Client: The target, a UspA domain-containing protein from Eubacteriales, has a loop aspartate that my nanobody's CDR3 gathers around.

The target sequence is MFKKIMVATDGSAQAEKALKTAVDLAKTEEAVLTILSVTPVTDMGSEGMIGLSRAEAAKMEVPFLRKAQEYAANHNVDARTLTLYGHPGQVIVDYLNGHPHDLAVLGHRGMSNIQAFLMGSVAYKVANLAPCAVLIVK

The starting nanobody, numbered sequentially, is QVQLQESGGGLVQAGGSLRLSCAASGSTISDYIVGWYRQAPGKQRELVAVIKGGITMYADSVKGRFTISRDNAKNTVYLQMDSLRPEDTAVYYCNAREGLYYGESYWGQGTQVTVSS

The predicted pose of the binder on its target:
């Protein structure tokens, strides 16, 4: 059913839950898994509340991407990692439009900040715009 | 959820120093990506410094002058600002986020820093 699965991670606890689910599904479905990290960059202006340089962002990414890849390997899932840069929701949608997947697995942004929810969290944007099935892990 | 309160702002002469504090309550500050941002009148809010675990990051404009640090016992993140310049004048905000885009994000109310020439 699902033969190409993508999971987007930002190294948070919510992302770890999503990763675990994606690995379990990939094992059961014998699917190819892509572990995607999208890093906001310094020149992201209007959304640049996180404006990280690529060099600085890489320091934050290496630990959680290594952990994610090790987790998949320990469960006999052949996963590849990919790092993209830009506005996370838009980059994920663009990636899925250019690279067909059967399922995109995402973490959840909490509902306690209603304005962030209404302005389109990453999960919400991907669920509305992605060209494939989307699973949001709570 | 975490509540953030900034303090330590004020008026200082160019070349002087200030230390800003971001005190957290309701949650453990070390669990978050914590950043200091600033916004001058008529300008966009910009990142100044970030701390997560043992990793710190700085905007180019403040490297070598500003230091971000965390005191877990006091549940507080600091911004030490040395060699202050008039262009550092801004409202400084503390932000705590659970992830780069997943989870919750929280802001303090800001503290004014004014650097006179």
């Amino acid at each position: 059913m699902f033969k190409k699965i993508m999971v987007a991670t930002d190294g948070s606890a919510q992302a770890e839950k999503a990763l675990k689910t994606a690995v379990d599904l990939a094992k059961t479905e014998e699917a190819v898994l892509t572990i995607l990290s999208v890093t906001p960059v310094t020149d992201m202006g209007s959304e640049g509340m996180i404006g990280l340089s690529r060099a600085e962002a890489a320091k934050m990414e290496v630990p959680f991407l290594r952990k994610a890849q090790e987790y998949a390997a320990n469960h006999n899932v052949d996963a590849r990692t990919l790092t993209l840069y830009g506005h996370p929701g838009q980059v994920i949608v663009d990636y899925l439009n250019g690279h067909p997947h059967d399922l995109a697995v995402l973490g959840h942004r909490g509902m306690s900040n209603i304005q962030a929810f209404l302005m389109g969290s990453v999960a919400y944007k991907v669920a509305n715009l992605a060209p494939c099935a989307v699973l949001i892990v709570k | 959820q975490v509540q953030l309160q900034e303090s330590g702002g004020g008026l200082v002469q160019a070349g002087g120093s200030l230390r800003l504090s971001c005190a957290a309550s309701g949650s453990t500050i070390s669990d978050y990506i914590v950043g200091w941002y600033r916004q001058a009148p008529g300008k966009q809010r910009e990142l100044v410094a970030v701390i997560k675990g043992g990793i710190t990051m700085y905007a180019d404009s403040v490297k070598g002058r500003f230091t971000i640090s965390r005191d877990n016992a006091k549940n507080t993140v600091y911004l030490q600002m040395d060699s202050l310049r008039p262009e550092d004048t801004a409202v400084y905000y503390c932000n705590a986020r659970e992830g780069l885009y997943y989870g919750e994000s929280y802001w303090g109310q800001g503290t004014q820093v004014t650097v006179s020439s």

Consultant: That is target Asp10, hydrogen-bonded to the backbone of binder Leu100, Tyr101 and Tyr102, while CDR2 rests against the target helix carrying Glu56, Lys59 and Met60. All structures and binding effects here are computed, not measured, and may be mistaken.

Client: If I try p.Lys52Phe+p.Gly99Tyr in the binder, what would you anticipate?

Consultant: A predicted decline. Lys52 in CDR2 lies against target Met60, and Gly99 in CDR3 grazes target Asp10 and Ser12. The variant has no reliable pose. A ring may crowd the space glycine leaves, but either edit could be responsible.

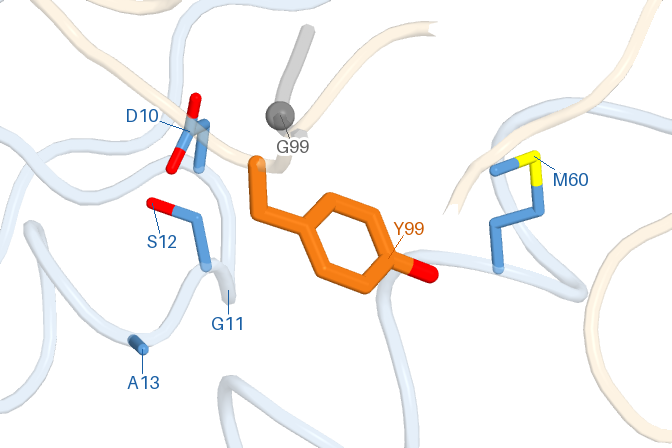
Here p.Gly99Tyr is overlaid on the earlier pose near target Asp10 and Ser12, with old side chains gray, new ones orange and target residues blue. In every panel, a dashed line is a polar contact in that particular model; the text counts only contacts that most of the models share.

Client: Does p.Ile55Val+p.Tyr101Arg impair binding?

Consultant: Yes, binding is predicted to suffer. Ile55 in CDR2 contacts target Lys59 and Met60, while Tyr101 sits against target Pro88 and Val122 and bonds to Thr9's backbone. No dependable pose emerges. Those nonpolar neighbours may disfavor a charge, though the valine could contribute.

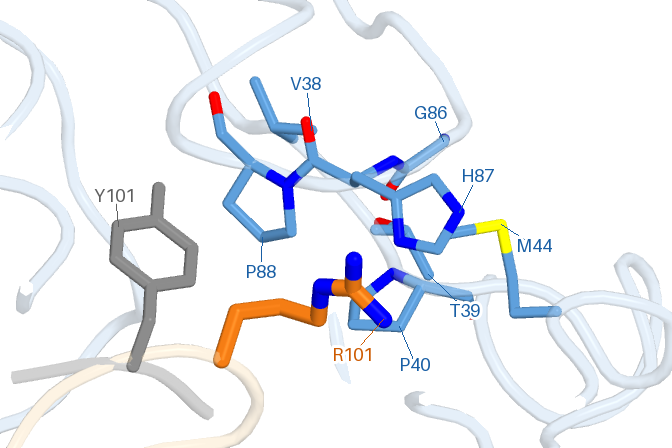
The edit p.Tyr101Arg is overlaid on the earlier pose near target Val38, Pro40 and Pro88.

Client: What is the net effect of p.Lys52Arg?

Consultant: A predicted gain, making this the best design so far. Arginine keeps lysine's contact with target Met60, reaches Phe64 and hydrogen-bonds to Asp10's backbone, an anchor that plausibly explains the improvement. Binder Val50 also meets Met60, while binder Ile33 leaves it.

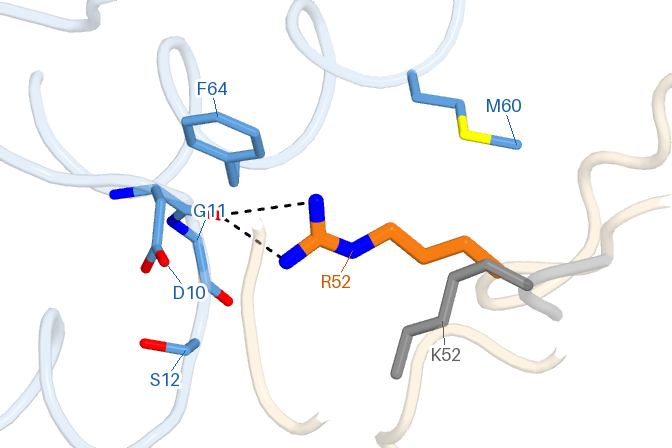
The edit p.Lys52Arg is shown with target Asp10, Met60 and Phe64.

Client: What would you expect from adding p.Met57Ser+p.Leu100Trp?

Consultant: A large predicted improvement, and both edits carry forward. In CDR2, Ser57 trades methionine's contact with target Met60 for a hydrogen bond to Glu56's backbone. Trp100 keeps leucine's backbone bond to target Asp10 and contact with Pro40, and adds Met49. Binder Thr56 and Tyr58 gain backbone bonds to target Lys59 and Glu56. A smaller residue may let CDR2 settle while the indole covers nonpolar surface, but the credit cannot be divided.

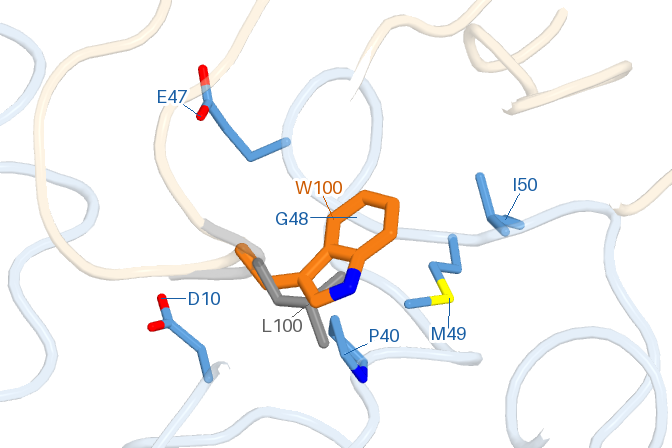
The edit p.Leu100Trp is shown with target Asp10, Pro40 and Met49.

Client: Does p.Ser57Thr weaken binding?

Consultant: Yes, in the prediction, so serine stays. Threonine touches target Glu56 and Met60 but loses serine's bond to the Glu56 backbone, and binder Thr56 loses its bond to target Lys59. The extra methyl may hold CDR2 off the helix.

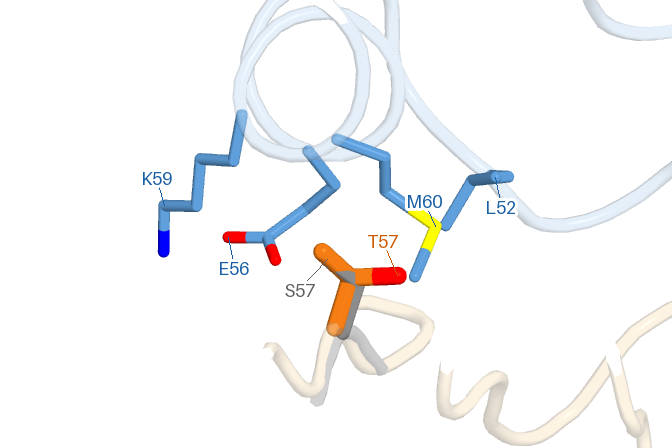
The edit p.Ser57Thr is shown with target Glu56, Lys59 and Met60.

Client: Where does p.Ala59Pro+p.Tyr102Asp leave binding overall?

Consultant: With a large predicted loss. Ala59 in CDR2 touches target Gly51. Tyr102 nestles among target Ala8, Asp10, Ala15, Leu106, Gly107 and His108, bonding to the Ala8 and Gly107 backbones. The variant finds no convincing pose. Aspartate could leave that pocket unfilled and repel Asp10, while proline could distort CDR2.

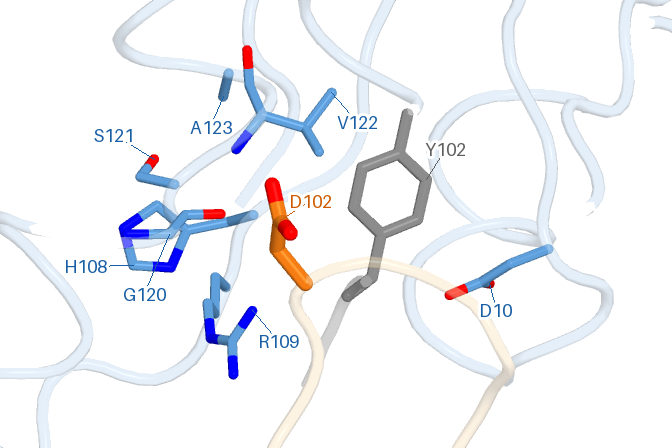
The edit p.Tyr102Asp is overlaid on the earlier pose near target Asp10, His108 and Arg109.

Client: What do you anticipate for p.Gly103Ser?

Consultant: A predicted decline. Gly103 in CDR3 pairs its backbone with target His108 and Gly110, whereas serine's backbone bonds to Arg109. Elsewhere, binder Arg52 gains a salt bridge to target Glu61 but loses Gly11. Even a small side chain seems to shift this close backbone fit.

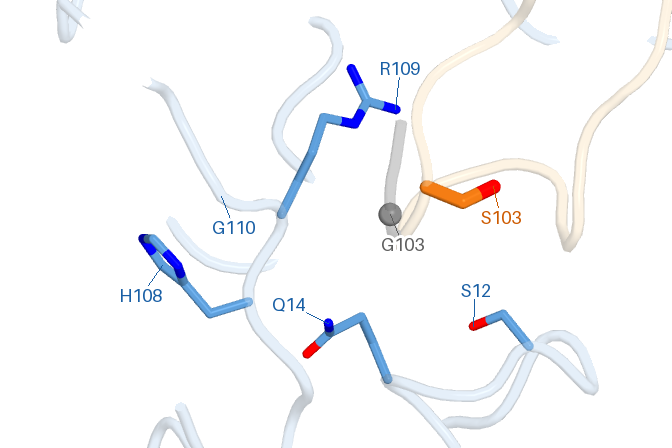
The edit p.Gly103Ser is shown with target His108, Arg109 and Gly110.

Client: Is p.Arg52Ile harmful to binding?

Consultant: Yes, severely so in the prediction. Arg52 bonds to the backbone of target Asp10 and Gly11 and lies against Met60 and Phe64. With isoleucine, no trustworthy pose appears. Its short, branched side chain cannot supply those bonds, which may matter in this design.

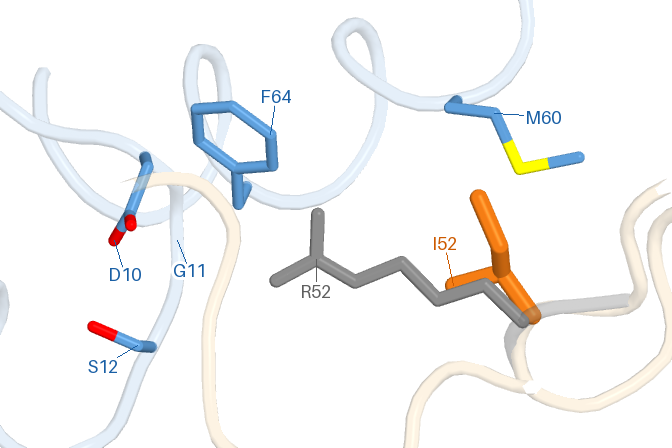
The edit p.Arg52Ile is overlaid on the earlier pose near target Asp10, Gly11 and Met60.

Client: What is the net result of p.Tyr102Phe+p.Gly103Phe?

Consultant: A large predicted loss. Phe102 leaves tyrosine's pocket for target Gln14 and Arg109, and Phe103 touches target Ser121 in place of glycine's backbone pairing. Binder Thr56 and Tyr58 also lose their bonds to the helix. The missing hydroxyl, the bulk at 103, or both could displace the loop.

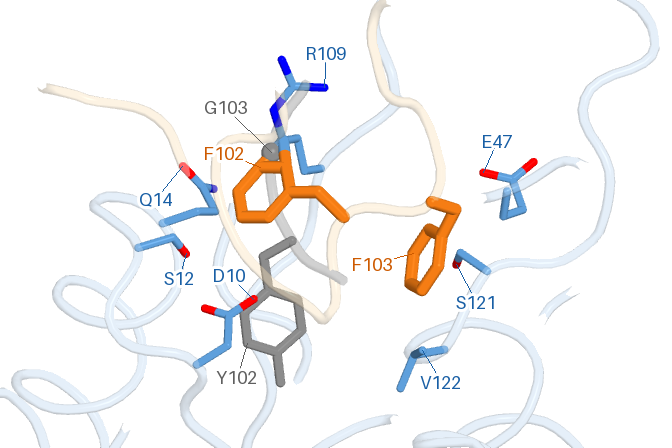
The edits p.Tyr102Phe+p.Gly103Phe are shown with target Gln14, Arg109 and Ser121.

Client: If I try p.Arg52Lys+p.Tyr58Arg, what should I expect?

Consultant: A predicted decline. Lys52 retains only target Met60, giving up arginine's bonds to Asp10 and Gly11. Arg58 makes no lasting contact, whereas tyrosine's backbone bonded to target Glu56. Either loss could account for it.

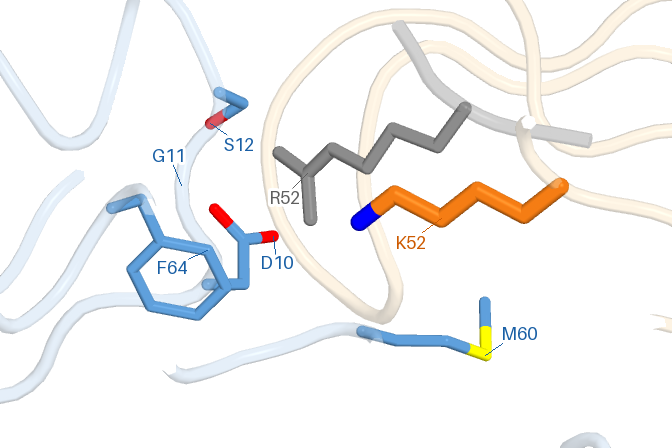
The edit p.Arg52Lys is shown with target Asp10, Gly11 and Met60.

Client: Does p.Tyr102Lys impair binding?

Consultant: Yes, the predicted loss is large. Tyrosine's contacts around target Ala8, Leu106 and Gly107 give way to no credible pose. A flexible, charged chain probably suits this partly nonpolar pocket poorly.

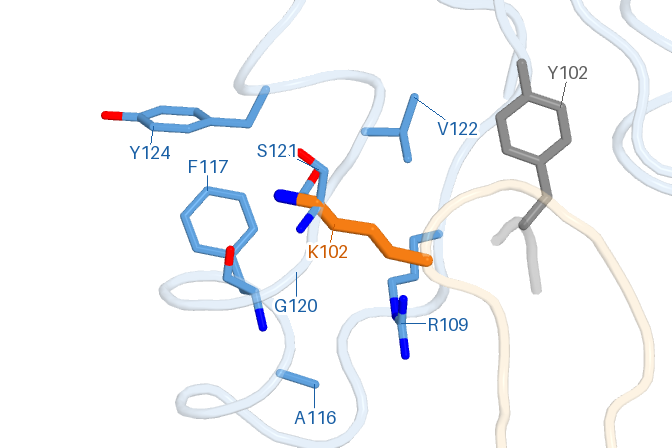
The edit p.Tyr102Lys is overlaid on the earlier pose near target Arg109, Ser121 and Val122.

Client: What is the net effect when the best design so far takes p.Glu98Arg?

Consultant: A large predicted loss. Glu98 in CDR3 hydrogen-bonds to target Gln14, while arginine merely brushes Ser12. Binder Gly103 and Glu104 also lose contacts with target His108 and Gly110, suggesting that the longer, oppositely charged residue unsettles the loop.

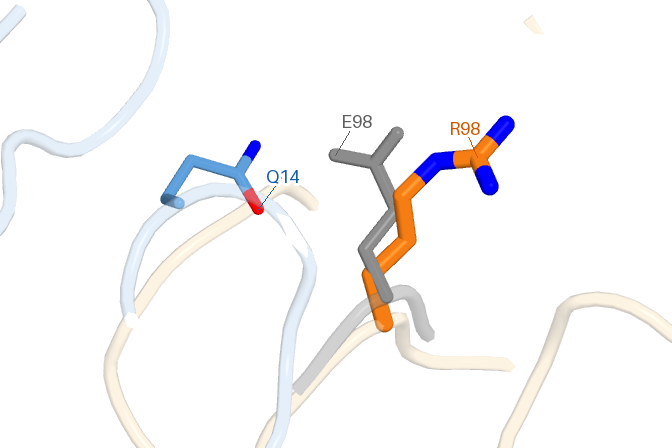
The edit p.Glu98Arg is shown with target Gln14.

Client: What outcome would you anticipate for p.Ser57Thr+p.Tyr102His?

Consultant: A steep predicted decline. Ser57's bond to target Glu56 and Tyr102's pocket contacts are replaced by an unresolved pose. Threonine alone cost less, so histidine probably adds damage, perhaps because its smaller ring cannot reach the same backbone atoms.

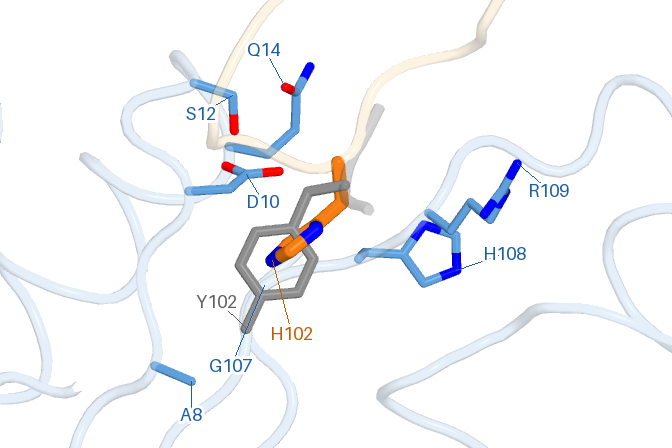
The edit p.Tyr102His is overlaid on the earlier pose near target Ala8, Asp10 and Gly107.

Client: Does p.Ile33Tyr+p.Arg52Lys weaken binding?

Consultant: No, predicted binding improves, and this becomes the best design so far. Ile33 in CDR1 had no stable contact, but Tyr33 bonds to target Asp10's backbone and leans on Met60. Lys52 gives up arginine's bonds and only skims target Gly11 and Met60. Tyrosine appears to inherit arginine's role, although it is not tested alone.

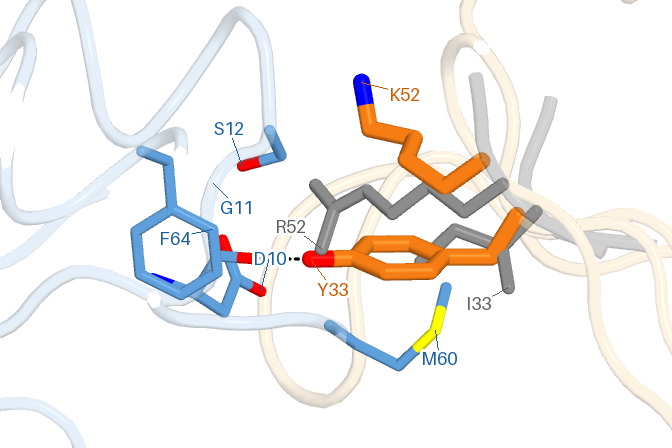
The edits p.Ile33Tyr+p.Arg52Lys are shown with target Asp10, Gly11 and Met60.

Client: On balance, what does p.Tyr102Arg do?

Consultant: It brings a large predicted loss. Tyr102, which now also touches target Gln14, sits firmly in its pocket, but the arginine variant has no reliable pose. As with lysine, a long cation seems a poor substitute for the ring.

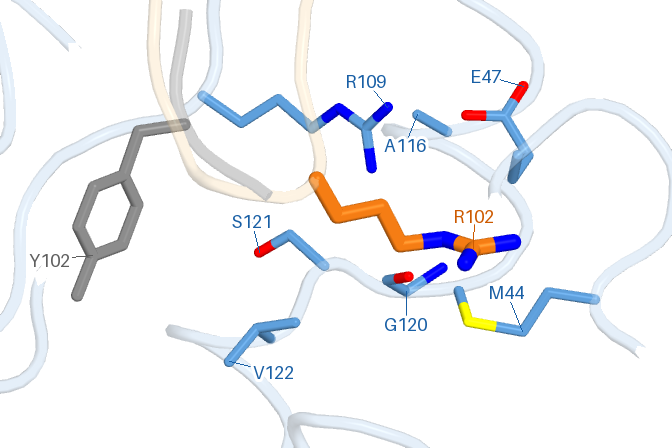
The edit p.Tyr102Arg is overlaid on the earlier pose near target Arg109, Ser121 and Val122.

Client: What would you expect of p.Ile55Met+p.Tyr101Trp?

Consultant: A predicted decline. Met55 matches isoleucine's contacts with target Lys59, Met60 and Pro63. Trp101 adds packing against target Ser37 and Val38 but lacks tyrosine's bonds to the Thr9 and Val38 backbones. Binder Arg97 loses its salt bridge to target Glu47, and binder Gly103 its bond to His108. The larger ring may nudge CDR3, though neither edit is isolated.

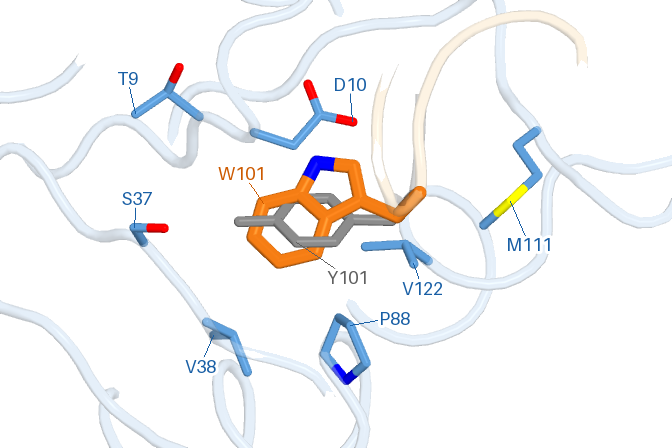
The edit p.Tyr101Trp is shown with target Thr9, Val38 and Pro88.

Client: Does p.Ile55Met+p.Tyr102Pro impair binding?

Consultant: Yes, heavily, by prediction. No convincing pose preserves Ile55's hold on the target helix or Tyr102's pocket contacts. Proline lacks both the aromatic ring and a backbone NH, which may matter in this combination.

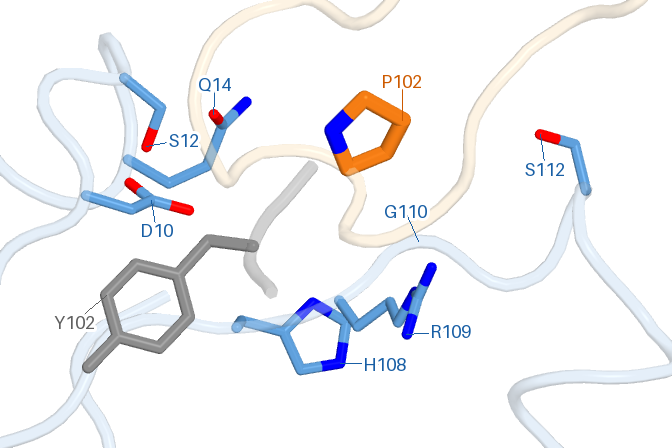
The edit p.Tyr102Pro is overlaid on the earlier pose near target Asp10, His108 and Arg109.

Client: What is the net effect of p.Tyr101Trp+p.Tyr102Pro?

Consultant: Essentially none is predicted, and the best design so far stays. Pro102 leaves tyrosine's pocket and touches target Pro40. Trp101 keeps a bond to target Val38's backbone and spreads onto Ala8, Pro40 and Ile92, while binder Tyr33 switches its bond from target Asp10 to Met60. This rearrangement may compensate, so Tyr102 is replaceable in at least one setting.

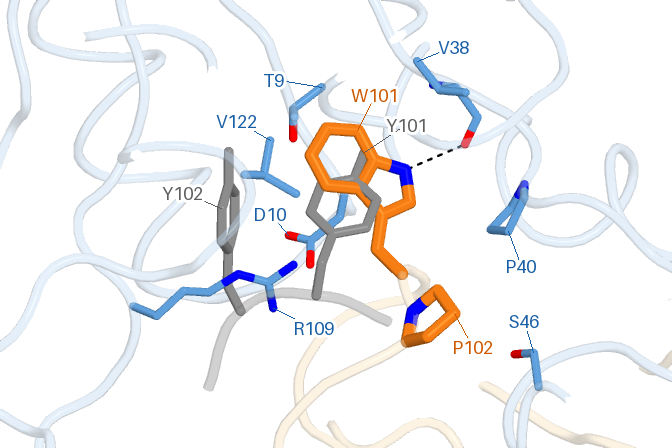
The edits p.Tyr101Trp+p.Tyr102Pro are shown near target Thr9, Val38 and Pro40, with the old binder overlaid on the new pose.

Client: Which design comes out best overall?

Consultant: The one carrying p.Ile33Tyr+p.Met57Ser+p.Leu100Trp, with position 52 back at lysine. Its interface is modelled with confidence, and its predicted binding is far better than the starting design's.

Its sequence is QVQLQESGGGLVQAGGSLRLSCAASGSTISDYYVGWYRQAPGKQRELVAVIKGGITSYADSVKGRFTISRDNAKNTVYLQMDSLRPEDTAVYYCNAREGWYYGESYWGQGTQVTVSS

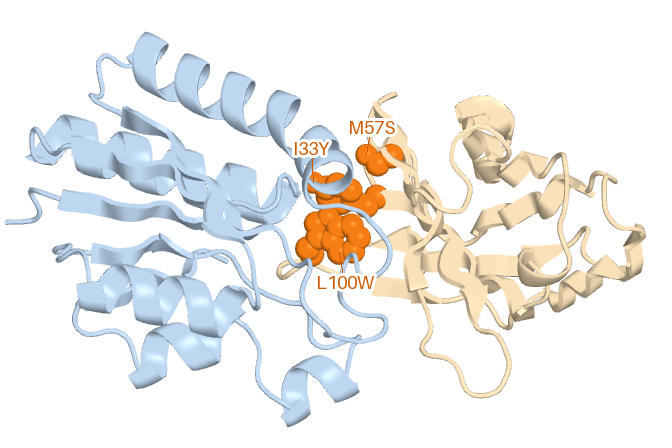
The whole final complex shows the target in pale blue and the binder in pale orange, with side chains that differ from the start as orange spheres.

Client: So what does this target want from a binder?

Consultant: The predictions favor a CDR3 whose backbone wraps target Asp10, with Trp100 over Pro40 and Met49, and tyrosines at 101 and 102 that combine ring packing with bonds to the target backbone. They favor Glu98 facing target Gln14, and glycine at 103 for close pairing with His108. Outside CDR3, they favor a side chain that bridges target Asp10's backbone and Met60, either Tyr33 or Arg52, with Ile55 and a small, polar Ser57 against the helix.

They disfavor charged residues at binder position 102, arginine at 98, side chains at 103, threonine at 57, and isoleucine at 52 when arginine supplies that bridge. Removing Tyr102 is tolerated only as proline alongside Trp101, and brings no predicted gain.